An antibody Fv against an SSI family serine proteinase inhibitor

An arginine in a loop, just beyond a helix bearing a tryptophan, marked this site on an SSI family serine proteinase inhibitor from Actinomycetes. All structures and changes in binding were computed, not measured.

Target: MRLSCPDIHRRHPHAGAACDALTWARGDLDALPGEPHTCTREYDPVTATATGTWRGVPINWRKEFPNACTMDSATGPVFRF

Starting Fv, numbered sequentially along each chain: VH: EVQLLESGGGLVQPGGSLRLSCAASGFTSDKYFYNWVRQAPGKGLEWVSSILLSSGNTYYADSLKGRFTISRDNSKNTLYLQMNSLRAEDTAVYYCAREYGDRLDIWGQGTLVTVSS VL: QSVLTQPPSASGTPGQRVTISCTGTSSNPELFKFVSWYQQLPGTAPKLLIYGNNKRPSGVPNRFSGSKSGTSASLAISGLRSEDFADYYCGTFDVDKDTYVFGGGTRLEIK

Computed backbone of the complex, before any changes:
Amino acid sequence: MRLSCPDIHRRHPHAGAACDALTWARGDLDALPGEPHTCTREYDPVTATATGTWRGVPINWRKEFPNACTMDSATGPVFRF
Amino acid sequence: EVQLLESGGGLVQPGGSLRLSCAASGFTSDKYFYNWVRQAPGKGLEWVSSILLSSGNTYYADSLKGRFTISRDNSKNTLYLQMNSLRAEDTAVYYCAREYGDRLDIWGQGTLVTVSS
Amino acid sequence: QSVLTQPPSASGTPGQRVTISCTGTSSNPELFKFVSWYQQLPGTAPKLLIYGNNKRPSGVPNRFSGSKSGTSASLAISGLRSEDFADYYCGTFDVDKDTYVFGGGTRLEIK
Repeated sequence: MRLSCPDIHRRHPHAGAACDALTWARGDLDALPGEPHTCTREYDPVTATATGTWRGVPINWRKEFPNACTMDSATGPVFRF
Repeated sequence: EVQLLESGGGLVQPGGSLRLSCAASGFTSDKYFYNWVRQAPGKGLEWVSSILLSSGNTYYADSLKGRFTISRDNSKNTLYLQMNSLRAEDTAVYYCAREYGDRLDIWGQGTLVTVSS
Repeated sequence: QSVLTQPPSASGTPGQRVTISCTGTSSNPELFKFVSWYQQLPGTAPKLLIYGNNKRPSGVPNRFSGSKSGTSASLAISGLRSEDFADYYCGTFDVDKDTYVFGGGTRLEIK
């Protein structure tokens, strides 16, 4: 999925909210506020990756989550596609 | 429930140093930014500094001229504000506040720093 | 505060509705995208009252409401009560500085 801030590609279904979250995180995907909610303890791992730049600084990020629910809770709109 | 408790305030002479602490308790996470915000007597709120607990990345108000240093100890869920070369205008209540998205959603009760001879 | 301007004071009587303004001095729309409001009762720490321009955290009565239009934001308090005597601050995330900035505060007096 491709995202720019501001959204010039019109590919990301939640581009506005994703860009706001990245702004608050100062471009650090480990600092995304997310949308905290309760998840089951089901182990069905998913991996999220992101590459690109934020204000000229390279992003090369990868994180495994126990399941899709925990990924959504931690990352919110950024990986909601 | 997350709670923040500041400590370390007191009376100090101009040119002196002081270290403030902010201890977080309850449900906490190292992905949050934490902020120091100060308020001089009878004045408004002024942002001082921010730190991300996970990485240690720091941000400072330009007006501090490098006199203050924010730091953390993740083993204690505590952040610190080291204040050096203190001046009378640094007299204020210093608050610790947790950042969540567009807002500062949790505040401590503050600790008073008085800089006077 | 060069960025966010609030009137230094406001007043009302019990049962009235008052509004407190917060005006940006910049044409930067990102500065005013999401406004938060904080209540500070005498002798206490600030408390989050409104976020995202118009949203209330749990426990905040619905007589507190927020709105935003362009570079101007408003906090409205209906059904004024004596316990509403406090200082009120607007705040926003300043994208250029990667941090928060506050208005100068408004002292609300209940007559």

That arginine, target Arg26, formed a salt bridge with heavy-chain Glu99 and lay against heavy-chain Phe33 and light-chain Phe93. Light-chain Lys33 paired with target Asp20 on the helix.

We began with heavy-chain p.Lys31Val and light-chain p.Phe93His, a variant that ranked far below the starting design for predicted binding. Lys31 had hydrogen-bonded to the backbone of target Leu32 and Pro33, which valine's side chain cannot do, and Phe93 had covered target Thr23, Trp24 and Arg26. No reliable pose emerged to show which loss mattered.

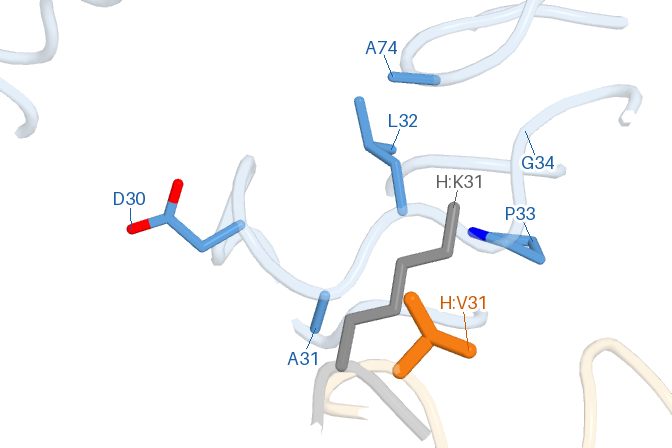
Heavy-chain p.Lys31Val near target Leu32 and Pro33, with the old side chain gray, the new one orange and target residues blue. Only one of the repeated predictions is pictured each time, with dashes for its possible hydrogen bonds; the discussion ignores those that don't recur across predictions.

Once heavy-chain p.Asp102Ser and light-chain p.Phe93Tyr were made, the predicted interaction was severely undermined. Both original residues had rested on target Trp24. A shorter side chain or an added hydroxyl might have disturbed that fit, but the model could not place this variant with confidence.

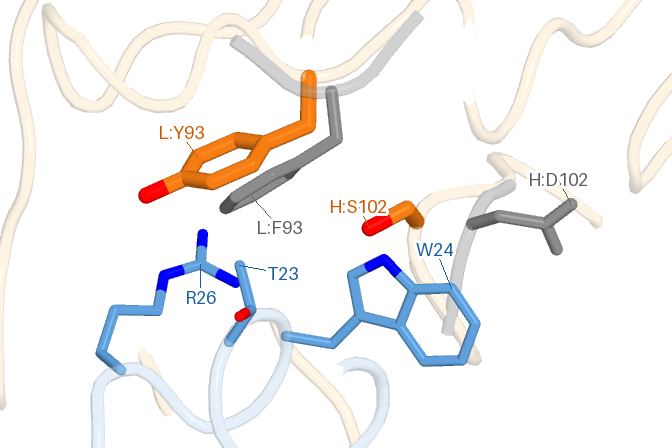
Light-chain p.Phe93Tyr and heavy-chain p.Asp102Ser, overlaid on the earlier pose, by target Thr23, Trp24 and Arg26.

Evaluating heavy-chain p.Asp30Glu with light-chain p.Asp98Thr suggested better predicted binding. Heavy-chain position 30 made no lasting contact either way. In CDR-L3, Thr98 kept the packing and backbone hydrogen bond to target Arg26 but gave up the salt bridge to target Arg55, which gained a backbone hydrogen bond from light-chain Asp96. That bridge therefore seemed dispensable, and both replacements entered the current lead.

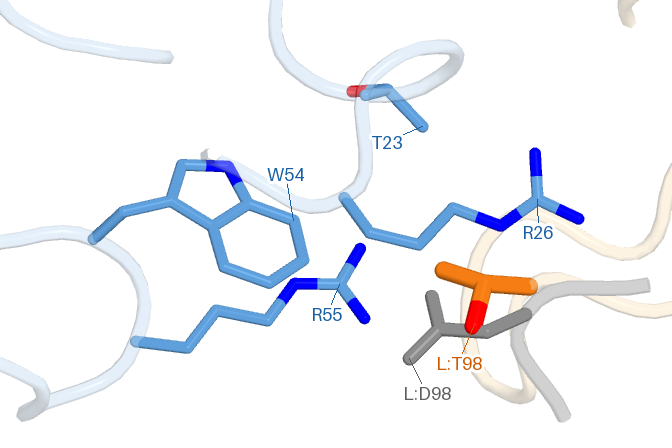
Light-chain p.Asp98Thr beside target Arg26, Trp54 and Arg55.

For light-chain p.Phe93Trp with p.Asp96Glu, predicted affinity fell far below the current lead's. Trp93 reached only target Arg26, leaving Thr23 and Trp24, while Glu96 and Thr98 lost their backbone bonds to the target. The larger side chains may have unseated CDR-L3, despite new heavy-chain hydrogen bonds to target Asp28 and Ala74.

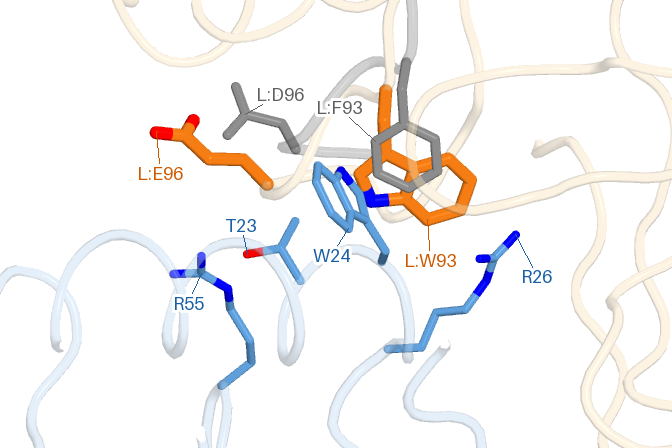
Light-chain p.Phe93Trp and p.Asp96Glu near target Thr23, Trp24, Arg26 and Arg55.

The heavy-chain p.Ser55Lys variant showed essentially unchanged predicted binding. In CDR-H2, the serine had made no steady contact, whereas lysine formed salt bridges with target Asp28 and Asp30. The cost of stripping water from these charges perhaps cancelled the attraction, and the current lead stood.

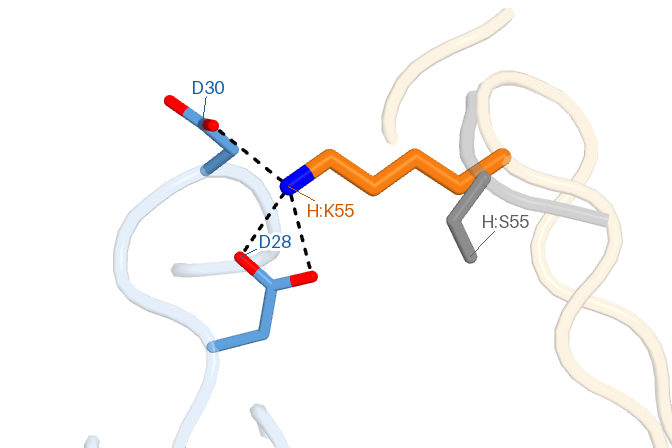
Heavy-chain p.Ser55Lys beside target Asp28 and Asp30.

Heavy-chain p.Tyr100Phe with p.Gly101Tyr left the Fv a much weaker binder in the prediction. In CDR-H3, Tyr100 had lain on target Pro33 and Pro36, but Phe100 lost hold. Where glycine had only grazed target Trp24 and Pro33, Tyr101 packed on both and bonded to the Gly34 backbone. However, heavy-chain Lys31 left target Pro33 and light-chain Asp96 left target Arg55, suggesting that the new ring displaced existing contacts.

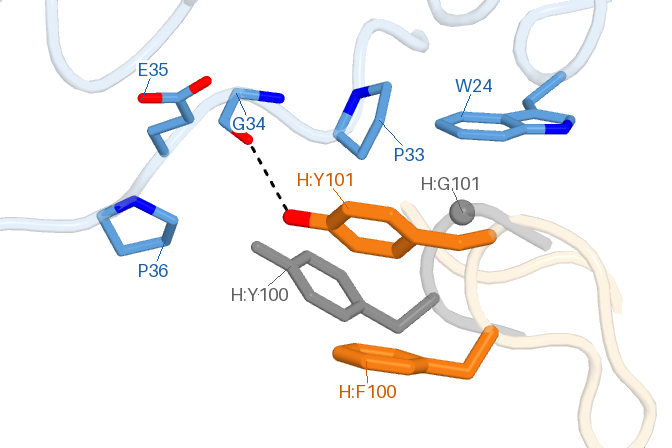
Heavy-chain p.Tyr100Phe and p.Gly101Tyr near target Trp24, Pro33, Gly34 and Pro36.

Benchmarked against the current lead, heavy-chain p.Glu99Met with light-chain p.Phe34Ile ranked far lower for predicted binding. The pair removed the charge facing target Arg26 and the flat ring against target Asp20 and Trp24. Either loss could have been costly, and no dependable pose was found.

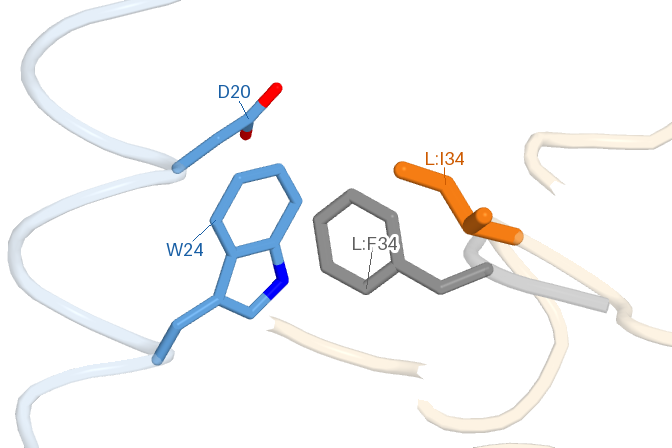
Light-chain p.Phe34Ile, overlaid on the earlier pose, by target Asp20 and Trp24.

With light-chain p.Phe93Tyr and p.Thr98Val in place, the modelled interaction weakened sharply. Both positions had touched target Arg26, and the new pose was uncertain. Tyr93 had now appeared twice with this result, hinting that its hydroxyl fitted poorly, though it was never tested alone.

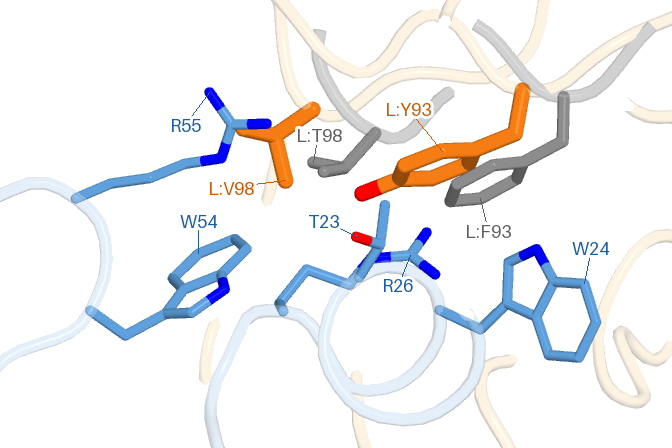
Light-chain p.Phe93Tyr and p.Thr98Val near target Thr23, Trp24 and Arg26.

Calculations on heavy-chain p.Phe33Asp with p.Glu99Trp pointed to much poorer binding. Phe33 had packed against target Ala25, Arg26 and Ala31, and Glu99 had paired with Arg26. The Fv now docked differently, with Trp99 on target Thr23 and Trp24, and Asp33 just brushing Thr23 and Arg55. The new acid did not take over the salt bridge.

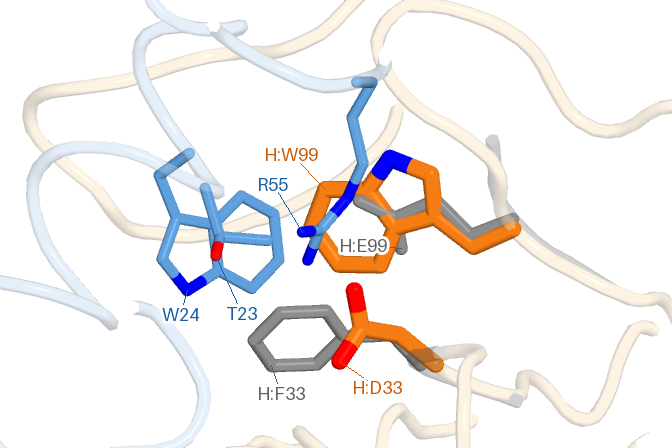
Heavy-chain p.Phe33Asp and p.Glu99Trp near target Thr23, Trp24 and Arg55, with the old binder overlaid on the new pose.

For light-chain p.Val95Phe with p.Thr98Arg, expected affinity dropped steeply. Val95 had touched target Thr23 and bonded through its backbone to Arg55, while Thr98 lay on target Arg26. Added bulk, or a positive charge near two target arginines, might explain the drop, but there was no trustworthy pose to check.

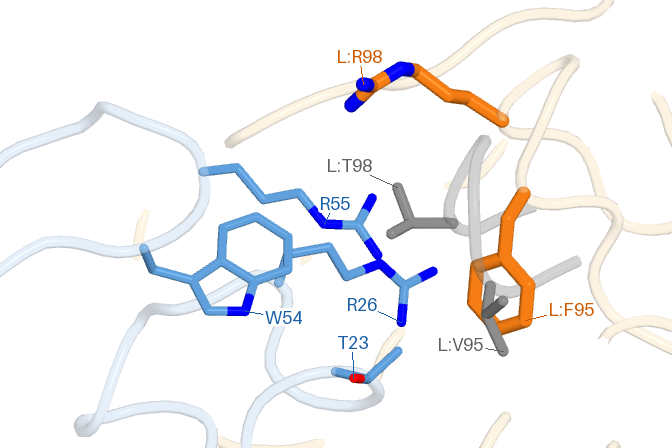
Light-chain p.Val95Phe and p.Thr98Arg, overlaid on the earlier pose, by target Thr23, Arg26 and Arg55.

The heavy-chain p.Phe33Gln variant showed improved predicted binding. Glutamine gave up the ring's packing and only skimmed target Trp24, Arg26 and Ala31. Around it, heavy-chain Leu52 moved from target Ala31 to Arg26, and heavy-chain Ser54 bonded to target Asp28. Removing the ring may have let CDR-H2 settle better, although heavy-chain Lys31 lost its bond to target Pro33 and heavy-chain Glu30 neared the like-charged target Asp30. This became the current lead.

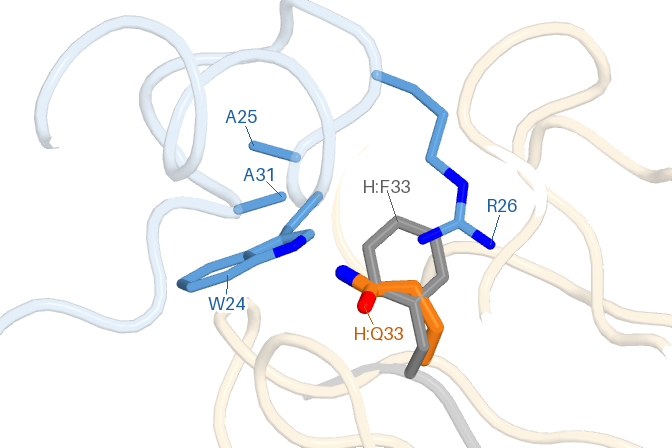
Heavy-chain p.Phe33Gln beside target Trp24, Ala25, Arg26 and Ala31.

Heavy-chain p.Glu30Asp with light-chain p.Phe93Ile made for a far weaker predicted binder. The shorter acid no longer sat near target Asp30, but Ile93 retained only target Trp24, and light-chain Thr98 lost its bond to target Arg26 and its contact with Trp54. New hydrogen bonds from heavy-chain Lys31 and Ser55 apparently could not offset a looser CDR-L3.

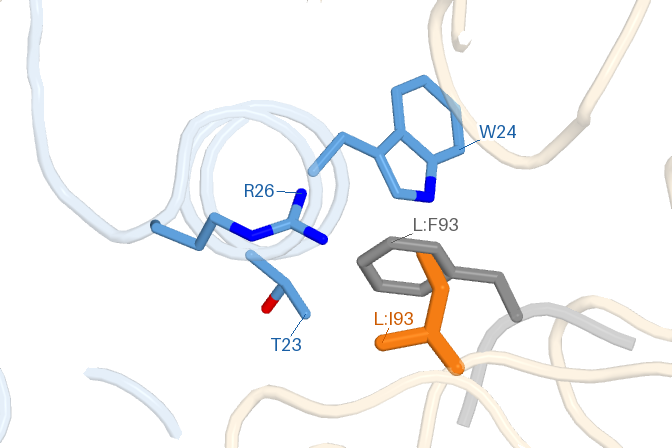
Light-chain p.Phe93Ile beside target Thr23, Trp24 and Arg26.

Set against the current lead, light-chain p.Phe93Leu with p.Thr98Glu ranked lower for predicted binding. Leu93 held target Thr23 and Trp24 but missed Arg26. Glu98 kept the backbone bond to Arg26, packed on target Arg55 and hydrogen-bonded to Trp54. This preserved fit may explain why the decline was milder than with other variants at position 93.

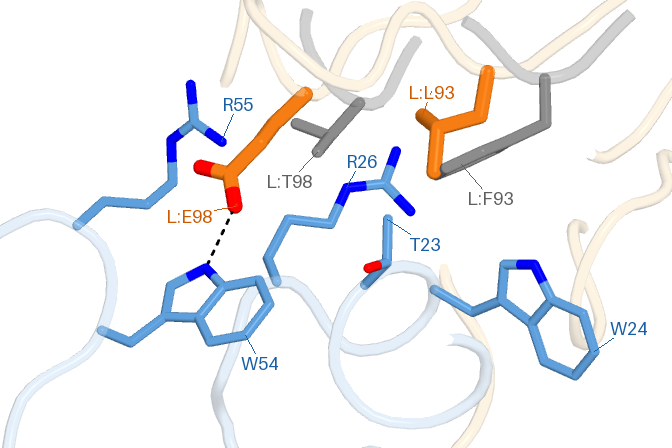
Light-chain p.Phe93Leu and p.Thr98Glu near target Trp24, Arg26, Trp54 and Arg55.

After heavy-chain p.Lys31Tyr and light-chain p.Phe93Met were introduced, the computed interaction was greatly weakened. Lys31 had rested on target Pro33, and flexible methionine replaced the ring spanning target Thr23, Trp24 and Arg26. With the pose unresolved, the cause remained open.

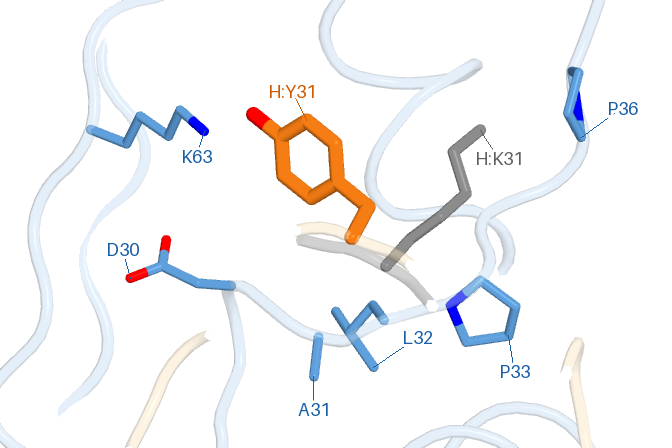
Heavy-chain p.Lys31Tyr, overlaid on the earlier pose, by target Leu32, Pro33 and Pro36.

Assessing heavy-chain p.Ser54His with p.Ser55Lys suggested better predicted binding. His54 kept serine's hydrogen bond to target Asp28 and contact with Asp30, and added packing on Asp28. Lys55 also lay against Asp28, which serine had scarcely reached, but formed no salt bridge. Fuller coverage of this acidic loop probably helped. Lys55 alone had been neutral in an earlier lead, but His54 was never isolated, so the credit went to the pair, and both were kept.

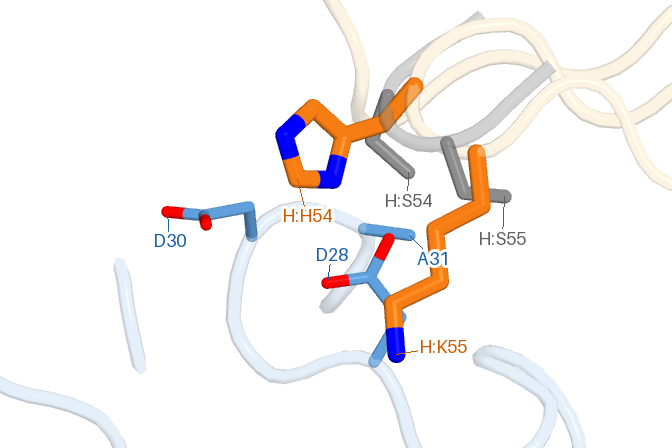
Heavy-chain p.Ser54His and p.Ser55Lys beside target Asp28 and Asp30.

That variant was the best overall, with a confidently modelled interface and far better predicted binding than the start. It carried heavy-chain p.Asp30Glu, p.Phe33Gln, p.Ser54His and p.Ser55Lys, plus light-chain p.Asp98Thr.

Final Fv: VH: EVQLLESGGGLVQPGGSLRLSCAASGFTSEKYQYNWVRQAPGKGLEWVSSILLHKGNTYYADSLKGRFTISRDNSKNTLYLQMNSLRAEDTAVYYCAREYGDRLDIWGQGTLVTVSS VL: QSVLTQPPSASGTPGQRVTISCTGTSSNPELFKFVSWYQQLPGTAPKLLIYGNNKRPSGVPNRFSGSKSGTSASLAISGLRSEDFADYYCGTFDVDKTTYVFGGGTRLEIK

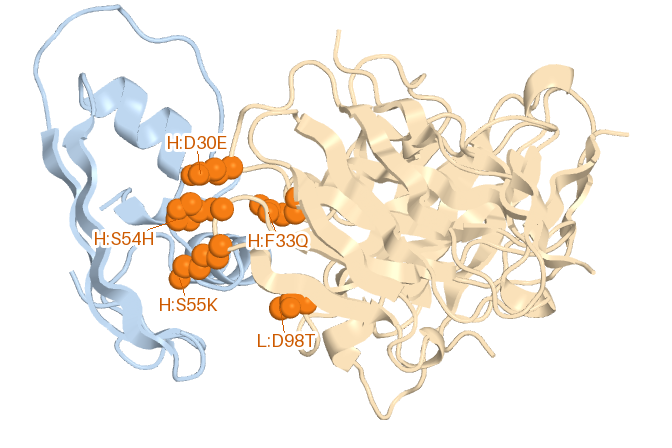
The final complex, with the target pale blue, the binder pale orange and side chains differing from the start as orange spheres.

What did this target want? The predictions favored surrounding target Arg26 with an acid at heavy-chain 99, leucine at heavy-chain 52, threonine at light-chain 98 and phenylalanine at light-chain 93, whose ring also covered target Thr23 and Trp24. The best design retained light-chain Lys33 and Phe34 on the helix, heavy-chain Lys31 and Tyr100 on target Pro33, and backbone bonds from light-chain Val95 and Asp96 to target Arg55. Glutamine was preferred to phenylalanine at heavy-chain 33, as was histidine with lysine to the serines facing target Asp28 and Asp30. The predictions argued against replacing light-chain Phe93 or heavy-chain Glu99, or adding bulky rings to either CDR3, although each of those lessons came from paired replacements.